Mutations in a minibinder against an XRE family regulator

The target is an XRE family transcriptional regulator from Xanthomonadaceae, possibly a single domain of it.

Target sequence: MDHGAVAARIRSARKALGLSQGALGRRLGVHRATVAHWERADGFVPSVDNLRVLSKELQVDFEWLAVGRMTGKTEPSSAAPSSRRDLESRLLQLSRHVPVSFLATVVALLESASTYLE

Starting minibinder: SNKREIVEAISLETGVQILEAFLSEDEVALKRILSSFVRKMAKILPKKGVEVVARNADNVLKEFQRIMKKWKEEDAEESGENNN

In silico complex, binder last:
């Protein structure tokens, strides 16, 4: 497990909701400093219980927060690389948690490729 | 397969990668993903299209950097690093 990646996902999800570290801490019943430590690359990973509460408060999937993947794949999918359907589902899930202003730039980028194809 | 299917597949994969890089705050990965996308499009699109794609890739990176700077400053203020 990459501790720095967990920290980054917590901060990104918190920022996407417009929450301060203090506000998130109050929702979780922990001090702001605890949230700050969770969000440091050299910090410690939250407990499993705290990760579950974090995922609920940050409106992200627990597995995404913990390991960077979605849990929506309940079927064994070991037989195939990412299919079109899997990528579309992952894109939808990820897009819910980025700032709209950033998402708009990504959409513009991808649309420009389609626009000039012909 | 036709060029449209190829572009759509590359765009879908790239979109996922860009959002993953953002949610991991990984500027190095983002730069690599954007450069790779522009290079792939340069093999498929006319020169005018590549120029627009490259400009939009730069805009993605600039917005990423603006947001990361804003977040760093906001968190620094909360921690008291901006005391008068």
């Amino acid at each position: 497990m990459d501790h720095g990646a967990v920290a980054a996902r917590i901060r990104s999800a918190r920022k996407a909701l417009g929450l301060s570290q203090g506000a998130l801490g109050r929702r979780l019943g922990v001090h702001r400093a605890t949230v700050a430590h969770w969000e440091r690359a050299d910090g410690f990973v939250p407990s499993v219980d705290n990760l579950r509460v974090l995922s609920k408060e940050l409106q992200v999937d627990f597995e995404w927060l913990a390991v960077g993947r979605m849990t929506g794949k309940t079927e064994p999918s070991s037989a195939a690389p990412s299919s079109r359907r899997d990528l579309e589902s992952r894109l939808l899930q990820l897009s819910r948690h980025v700032p709209v202003s950033f998402l708009a730039t990504v959409v513009a980028l991808l649309e420009s490729a389609s626009t000039y194809l012909e | 397969s036709n060029k449209r299917e190829i572009v759509e597949a590359i765009s879908l994969e790239t979109g996922v990668q860009i959002l993953e890089a953002f949610l991991s705050e990984d500027e190095v990965a983002l730069k690599r993903i954007l450069s790779s996308f522009v290079r792939k499009m340069a093999k498929i699109l006319p020169k005018k299209g590549v120029e627009v794609v490259a400009r939009n890739a730069d805009n993605v990176l600039k917005e990423f950097q603006r947001i990361m700077k804003k977040w760093k400053e906001e968190d620094a203020e909360e921690s008291g690093e901006n005391n008068n």

All structures and binding effects here are computed rather than measured.

1. What does E20Y, in the binder's first helix, do to the starting design? Result: The candidate is a better predicted binder and becomes the working design. Glu20 forms a salt bridge with the target's Arg90 and rests against Leu94. Tyrosine gives up the bridge, keeps Leu94 and reaches Trp64 and Met70. Covering these nonpolar side chains with a ring plausibly outweighs the lost charge pair.

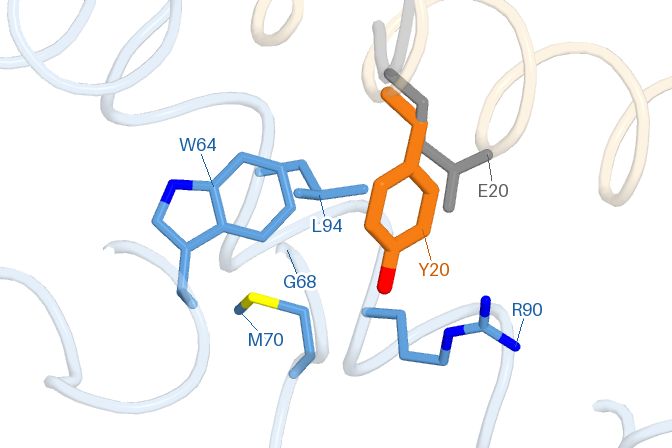
E20Y, with the old side chain in gray, the new one in orange, and target residues including Trp64, Met70, Arg90 and Leu94 in blue. In every panel, a dashed line is a polar contact in that particular model; only those that persist from model to model count as bonds in the text.

2. How does V52D, in the third helix, compare with the working design? Result: It is predicted to be neutral and is not kept. Aspartate lies against the target's Tyr116 as valine does, so this contact seems not to require a nonpolar partner. The binder's Pro46 also meets Tyr116, while its Asn56 loses hydrogen bonds to Ser112 and the Ala108 backbone.

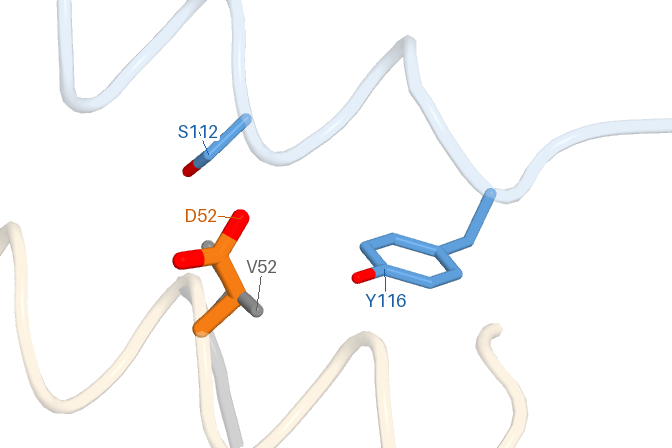
V52D beside the target's Ser112 and Tyr116.

3. What follows from E63N, farther along the third helix? Result: No real change in binding is expected, and Glu63 stays. Glutamate hydrogen-bonds to the target's Ser101 and touches Phe102 and Thr105. The shorter asparagine leaves Ser101 but bonds to the Phe102 backbone, so one polar contact may simply stand in for another.

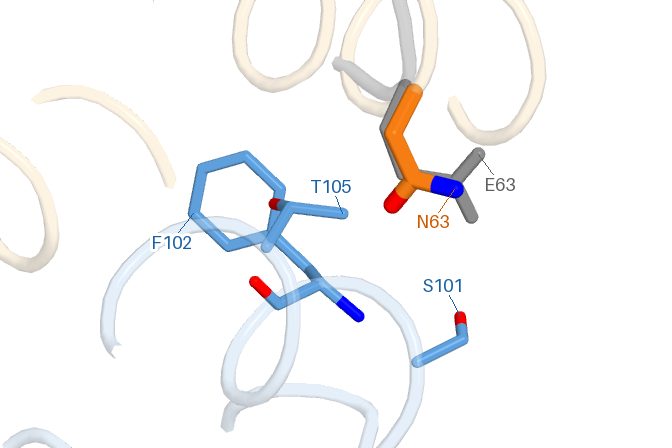
E63N with the target's Ser101, Phe102 and Thr105.

4. What is the effect of L19Y in the first helix together with L34F in the second? Result: The pair is expected to hurt and is dropped. Leu19 nestles among the target's Leu91, Leu94, Ser95 and Val98. Tyrosine loses Leu91, and the binder's nearby Leu23 slips off Leu94 and Val98. Phe34 meets the target's Leu109, which Leu34 only grazes. A bulky ring at 19 may disturb the hydrophobic packing, though neither mutation is tested alone.

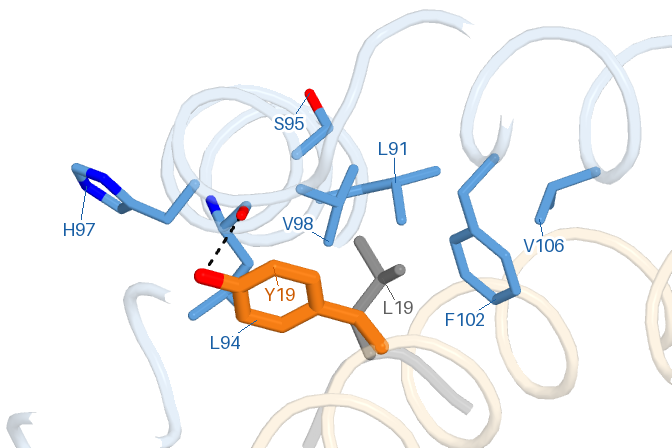
L19Y among target residues including Leu91, Leu94, Ser95 and Val98.

5. How does a candidate with G49V and W71M, both in the third helix, fare? Result: Predicted binding is about the same, so neither is retained. Val49 gains contact with the target's Tyr116 as the binder's Lys48 and Val52 lose it. Trp71 spans the target's Arg11, Ser12, Lys15 and Pro99, whereas methionine reaches only Arg11 and Lys15. The large ring appears dispensable, unless the two mutations offset each other.

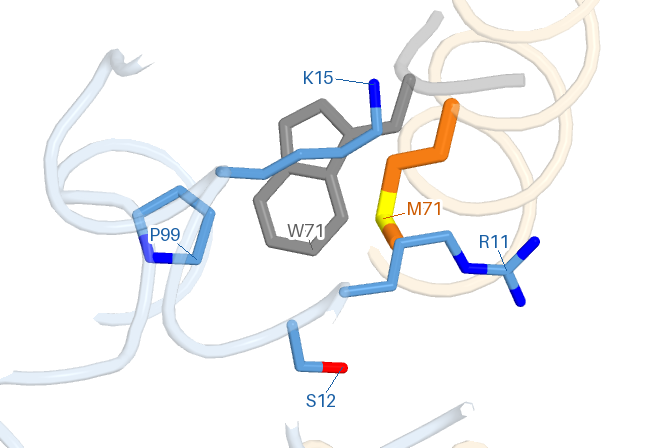
W71M near the target's Arg11, Ser12, Lys15 and Pro99.

6. What happens with L23F, at the end of the first helix? Result: This candidate is a poorer predicted binder, and Leu23 remains. Leucine sits against the target's Trp64, Leu94, His97 and Val98, with a backbone hydrogen bond to Ser12. Phenylalanine touches the same residues but loses that bond. The site may suit a branched side chain better than a larger, flat ring.

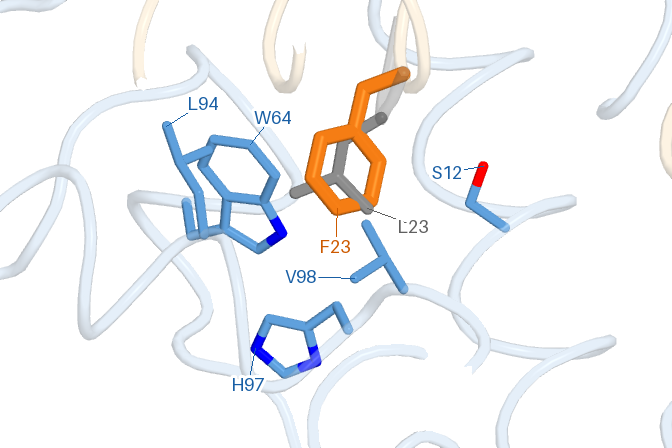
L23F with the target's Ser12, Trp64, Leu94, His97 and Val98.

7. What does L12K, in the first helix, do? Result: It is predicted to be deleterious and is set aside. Leu12 lies along the target's Arg84, Leu87 and Glu88. Lysine forms a salt bridge with Glu88 and reaches Leu91, but also brings its positive charge close to Arg84. That repulsion, and the cost of partly burying a charge, probably exceed what the bridge provides.

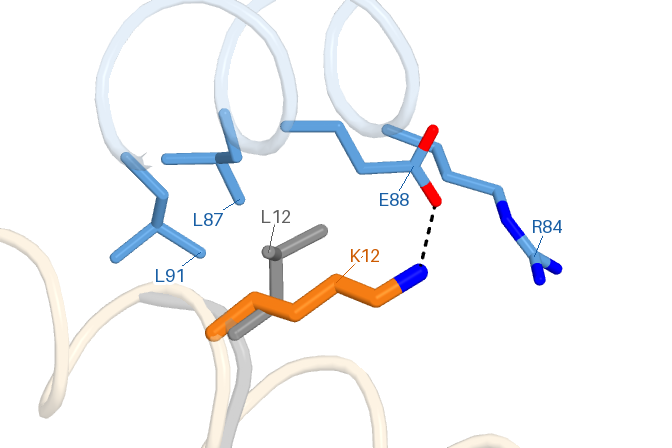
L12K beside the target's Arg84, Leu87, Glu88 and Leu91.

8. How do the neighboring first-helix mutations I18Q and L19E perform together? Result: The candidate is a far poorer predicted binder and is discarded. In the working design, Ile18 covers the target's Phe102 and Val106, and Leu19 covers Leu91, Leu94, Ser95 and Val98. The candidate cannot be placed reliably on the target, so its contacts are unknown. Polar and charged groups are likely costly on this greasy surface, but their separate effects cannot be told apart.

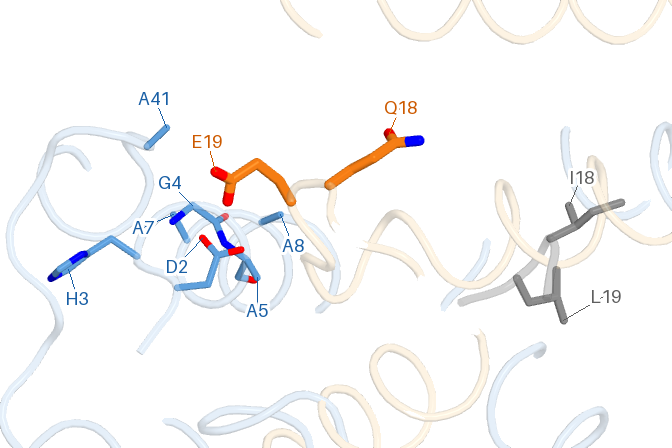
L19E and I18Q, with the candidate laid onto the earlier design's pose and target residues including Asp2, His3, Gly4 and Ala41 drawn.

9. What comes of combining L23E in the first helix with V60Y in the third? Result: The combination is expected to hurt greatly, and the working design stands. Leu23 normally occupies the site at the target's Trp64, Leu94, His97 and Val98, while Val60 fits against Phe102, Thr105, Val106 and Leu109. The modelled complex is too uncertain to show new contacts. A buried charge at 23, crowding at 60, or both could be responsible.

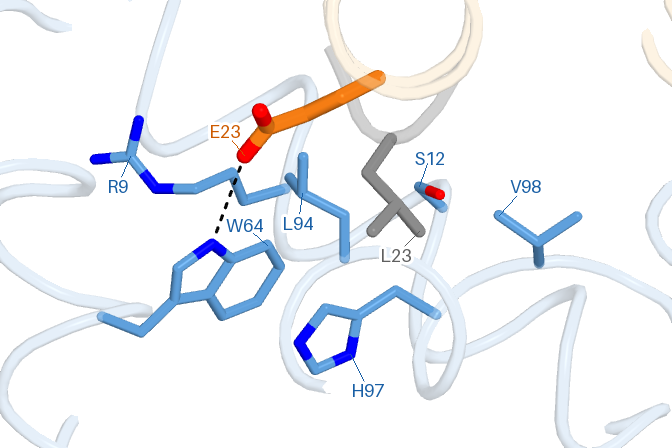
L23E with target residues including Trp64, Leu94, His97 and Val98.

10. What is the outcome of L23Y, in the first helix? Result: It is predicted to be deleterious and is not adopted. Tyrosine keeps leucine's nonpolar contacts, reaches the target's Arg9 and hydrogen-bonds to the backbone of Leu94, His97 and Val98. Like phenylalanine, however, it loses the backbone bond to Ser12. Extra contacts apparently do not compensate for replacing leucine's shape with a ring.

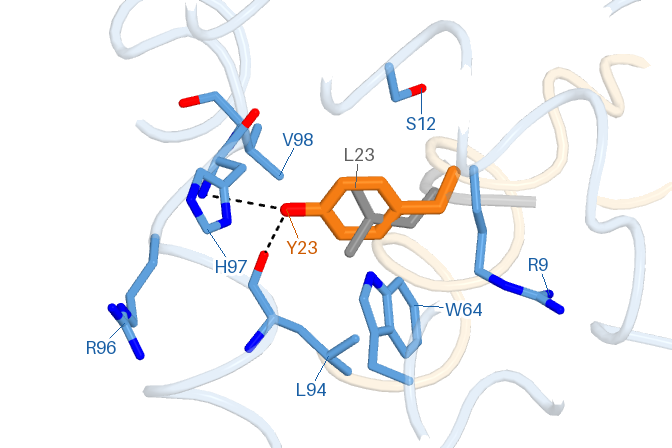
L23Y surrounded by target residues including Arg9, Ser12, Trp64, Leu94, His97 and Val98.

11. How does G15N in the first helix behave alongside L34F in the second? Result: The pair is predicted to be neutral and is left out. Asn15 meets the target's Leu91 and Leu110, and Phe34 meets Leu109, all scarcely touched by the original residues. Meanwhile the binder's Ser11 loses Leu110 and its Met41 loses Ala113, so gains and losses may cancel. The tolerance of L34F here points toward L19Y as the problem in candidate 4, without proving it.

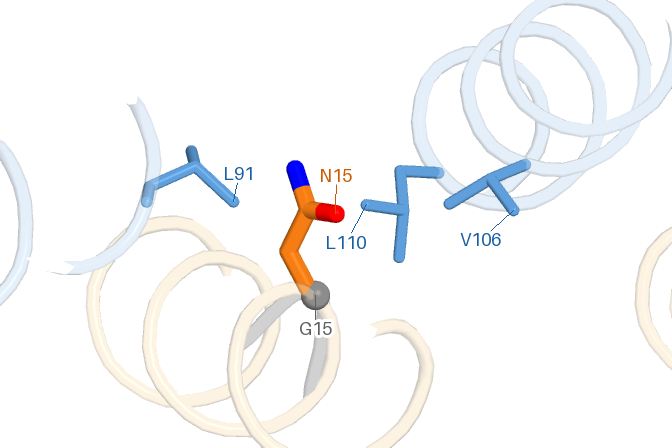
G15N near the target's Leu91, Val106 and Leu110.

12. What do F37W in the second helix and W71D in the third do together? Result: Binding is expected to change little, and neither is carried forward. Trp37 covers the target's Leu109, Leu110 and Ala113 just as phenylalanine does. Asp71 gives up Ser12 and Pro99 but forms a salt bridge with Lys15 and a backbone hydrogen bond to Arg11. Even this apparently favorable charge pairing brings no net predicted gain.

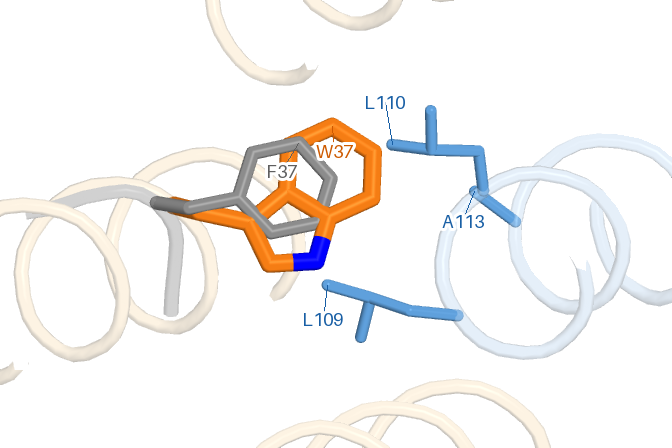
F37W against the target's Leu109, Leu110 and Ala113.

13. What is the effect of Y20E in the first helix with W71R in the third? Result: The candidate is a better predicted binder and becomes the working design, with both mutations kept. The restored Glu20 touches only the target's Leu94, losing Trp64 and Met70 without regaining the Arg90 salt bridge. Arg71 retains only Lys15 from tryptophan's contacts. The contacts do not explain the gain, especially since arginine and lysine share a charge. Because Y20E undoes the earlier mutation, this candidate differs from the start by W71R alone, which points to arginine as the source.

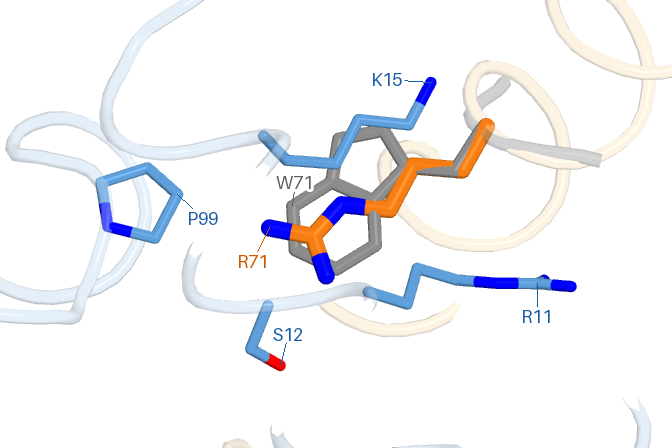
W71R with the target's Arg11, Ser12, Lys15 and Pro99.

14. How do F64H and E74L, both in the third helix, compare with the working design? Result: Together they are predicted to be neutral, and they are not kept. Histidine preserves phenylalanine's contact with the target's Phe102. Leu74 loses glutamate's salt bridge with Lys15 and finds no lasting partner, while the binder's Glu25 loses its bridge to Arg11. These peripheral charge pairs may contribute little, as is common where water competes for them.

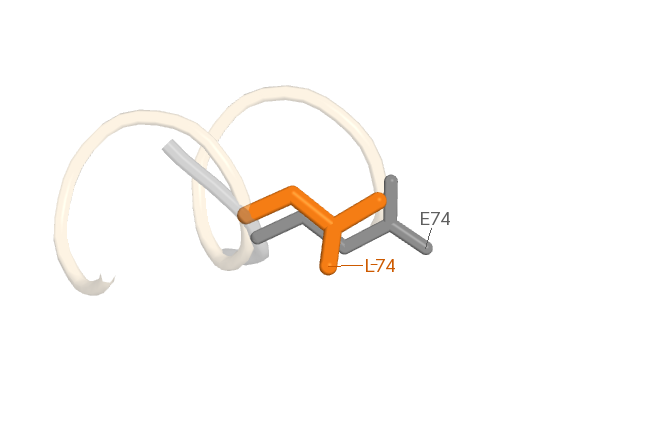
E74L, with the old binder laid onto the new pose and no target residue near enough to draw.

15. What does A57V, in the third helix, change? Result: The candidate is neither a better nor a poorer predicted binder, so Ala57 stays. Valine reaches the target's Leu109, which alanine barely brushes, but the binder's adjacent Asn56 loses its hydrogen bonds to Ser112 and the Ala108 backbone. Added packing may be balanced by lost polar contacts.

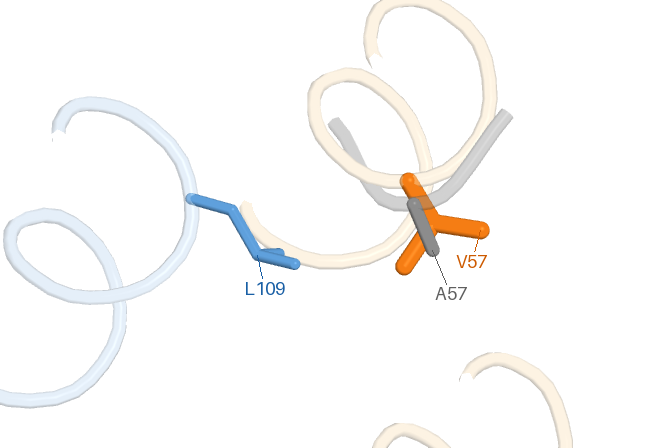
A57V beside the target's Leu109.

16. What happens when I18L in the first helix accompanies V60F in the third? Result: The pair is expected to hurt and is rejected. Leu18 loses isoleucine's contacts with the target's Phe102 and Val106 and only skims Leu109. Phe60 keeps Phe102, Thr105 and Val106 but loses Leu109. Both positions remain hydrophobic, which suggests that shape matters here, though either mutation could carry the penalty.

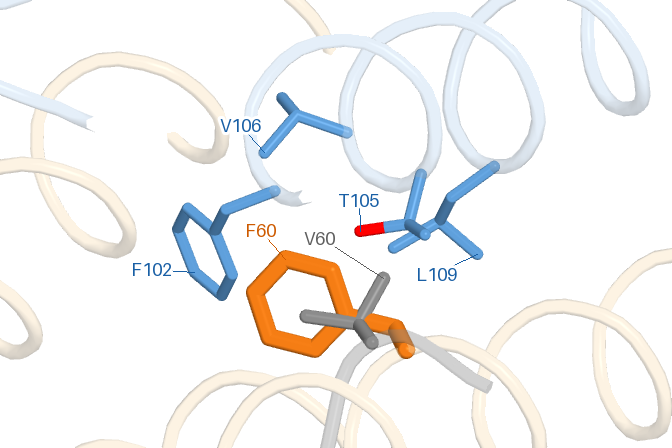
V60F with the target's Phe102, Thr105, Val106 and Leu109.

17. How does a candidate carrying K3E in the first helix and V52I in the third fare? Result: It is predicted to be neutral, and the working design is unchanged. Position 3 hardly reaches the target's Leu117 with either charge, and isoleucine lies against Tyr116 as valine does. The binder's Arg4 gains a salt bridge with Glu118, while its Lys48 leaves Tyr116. This edge of the interface appears permissive.

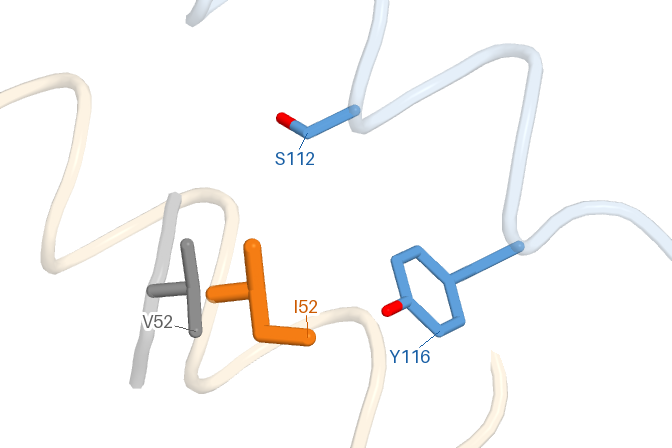
V52I near the target's Ser112 and Tyr116.

The best design overall is candidate 13. With W71R as its only net mutation, it is a far better predicted binder than the start, and its interface is modelled with confidence.

Final sequence: SNKREIVEAISLETGVQILEAFLSEDEVALKRILSSFVRKMAKILPKKGVEVVARNADNVLKEFQRIMKKRKEEDAEESGENNN

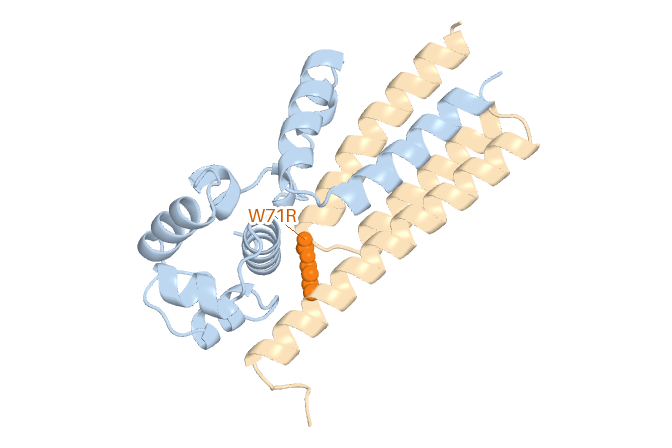
The whole final complex, with the target in pale blue, the binder in pale orange and the side chain that differs from the start as orange spheres.

The predictions favor a closely fitted hydrophobic face on the binder. Leu12 lies by the target's Leu87, Leu19 and Leu23 cover the region around Leu94 and Val98, and Ile18 and Val60 meet Phe102 and Val106. They favor keeping these aliphatic side chains, although the evidence for 18, 19 and 60 comes only from paired mutations. The changes to avoid are lysine at 12, aromatic rings at 23 and, less certainly, polar residues at 18 and 19, glutamate at 23, and rings at 19 and 60.

Around that face, the predictions favor arginine at 71, for reasons the contacts leave unclear. Tyrosine at 20 is expected to help when Trp71 is present, but is untested with Arg71. Positions 52, 57 and 63 tolerate the substitutions tried, and an added salt bridge or hydrogen bond is no assurance of better predicted binding.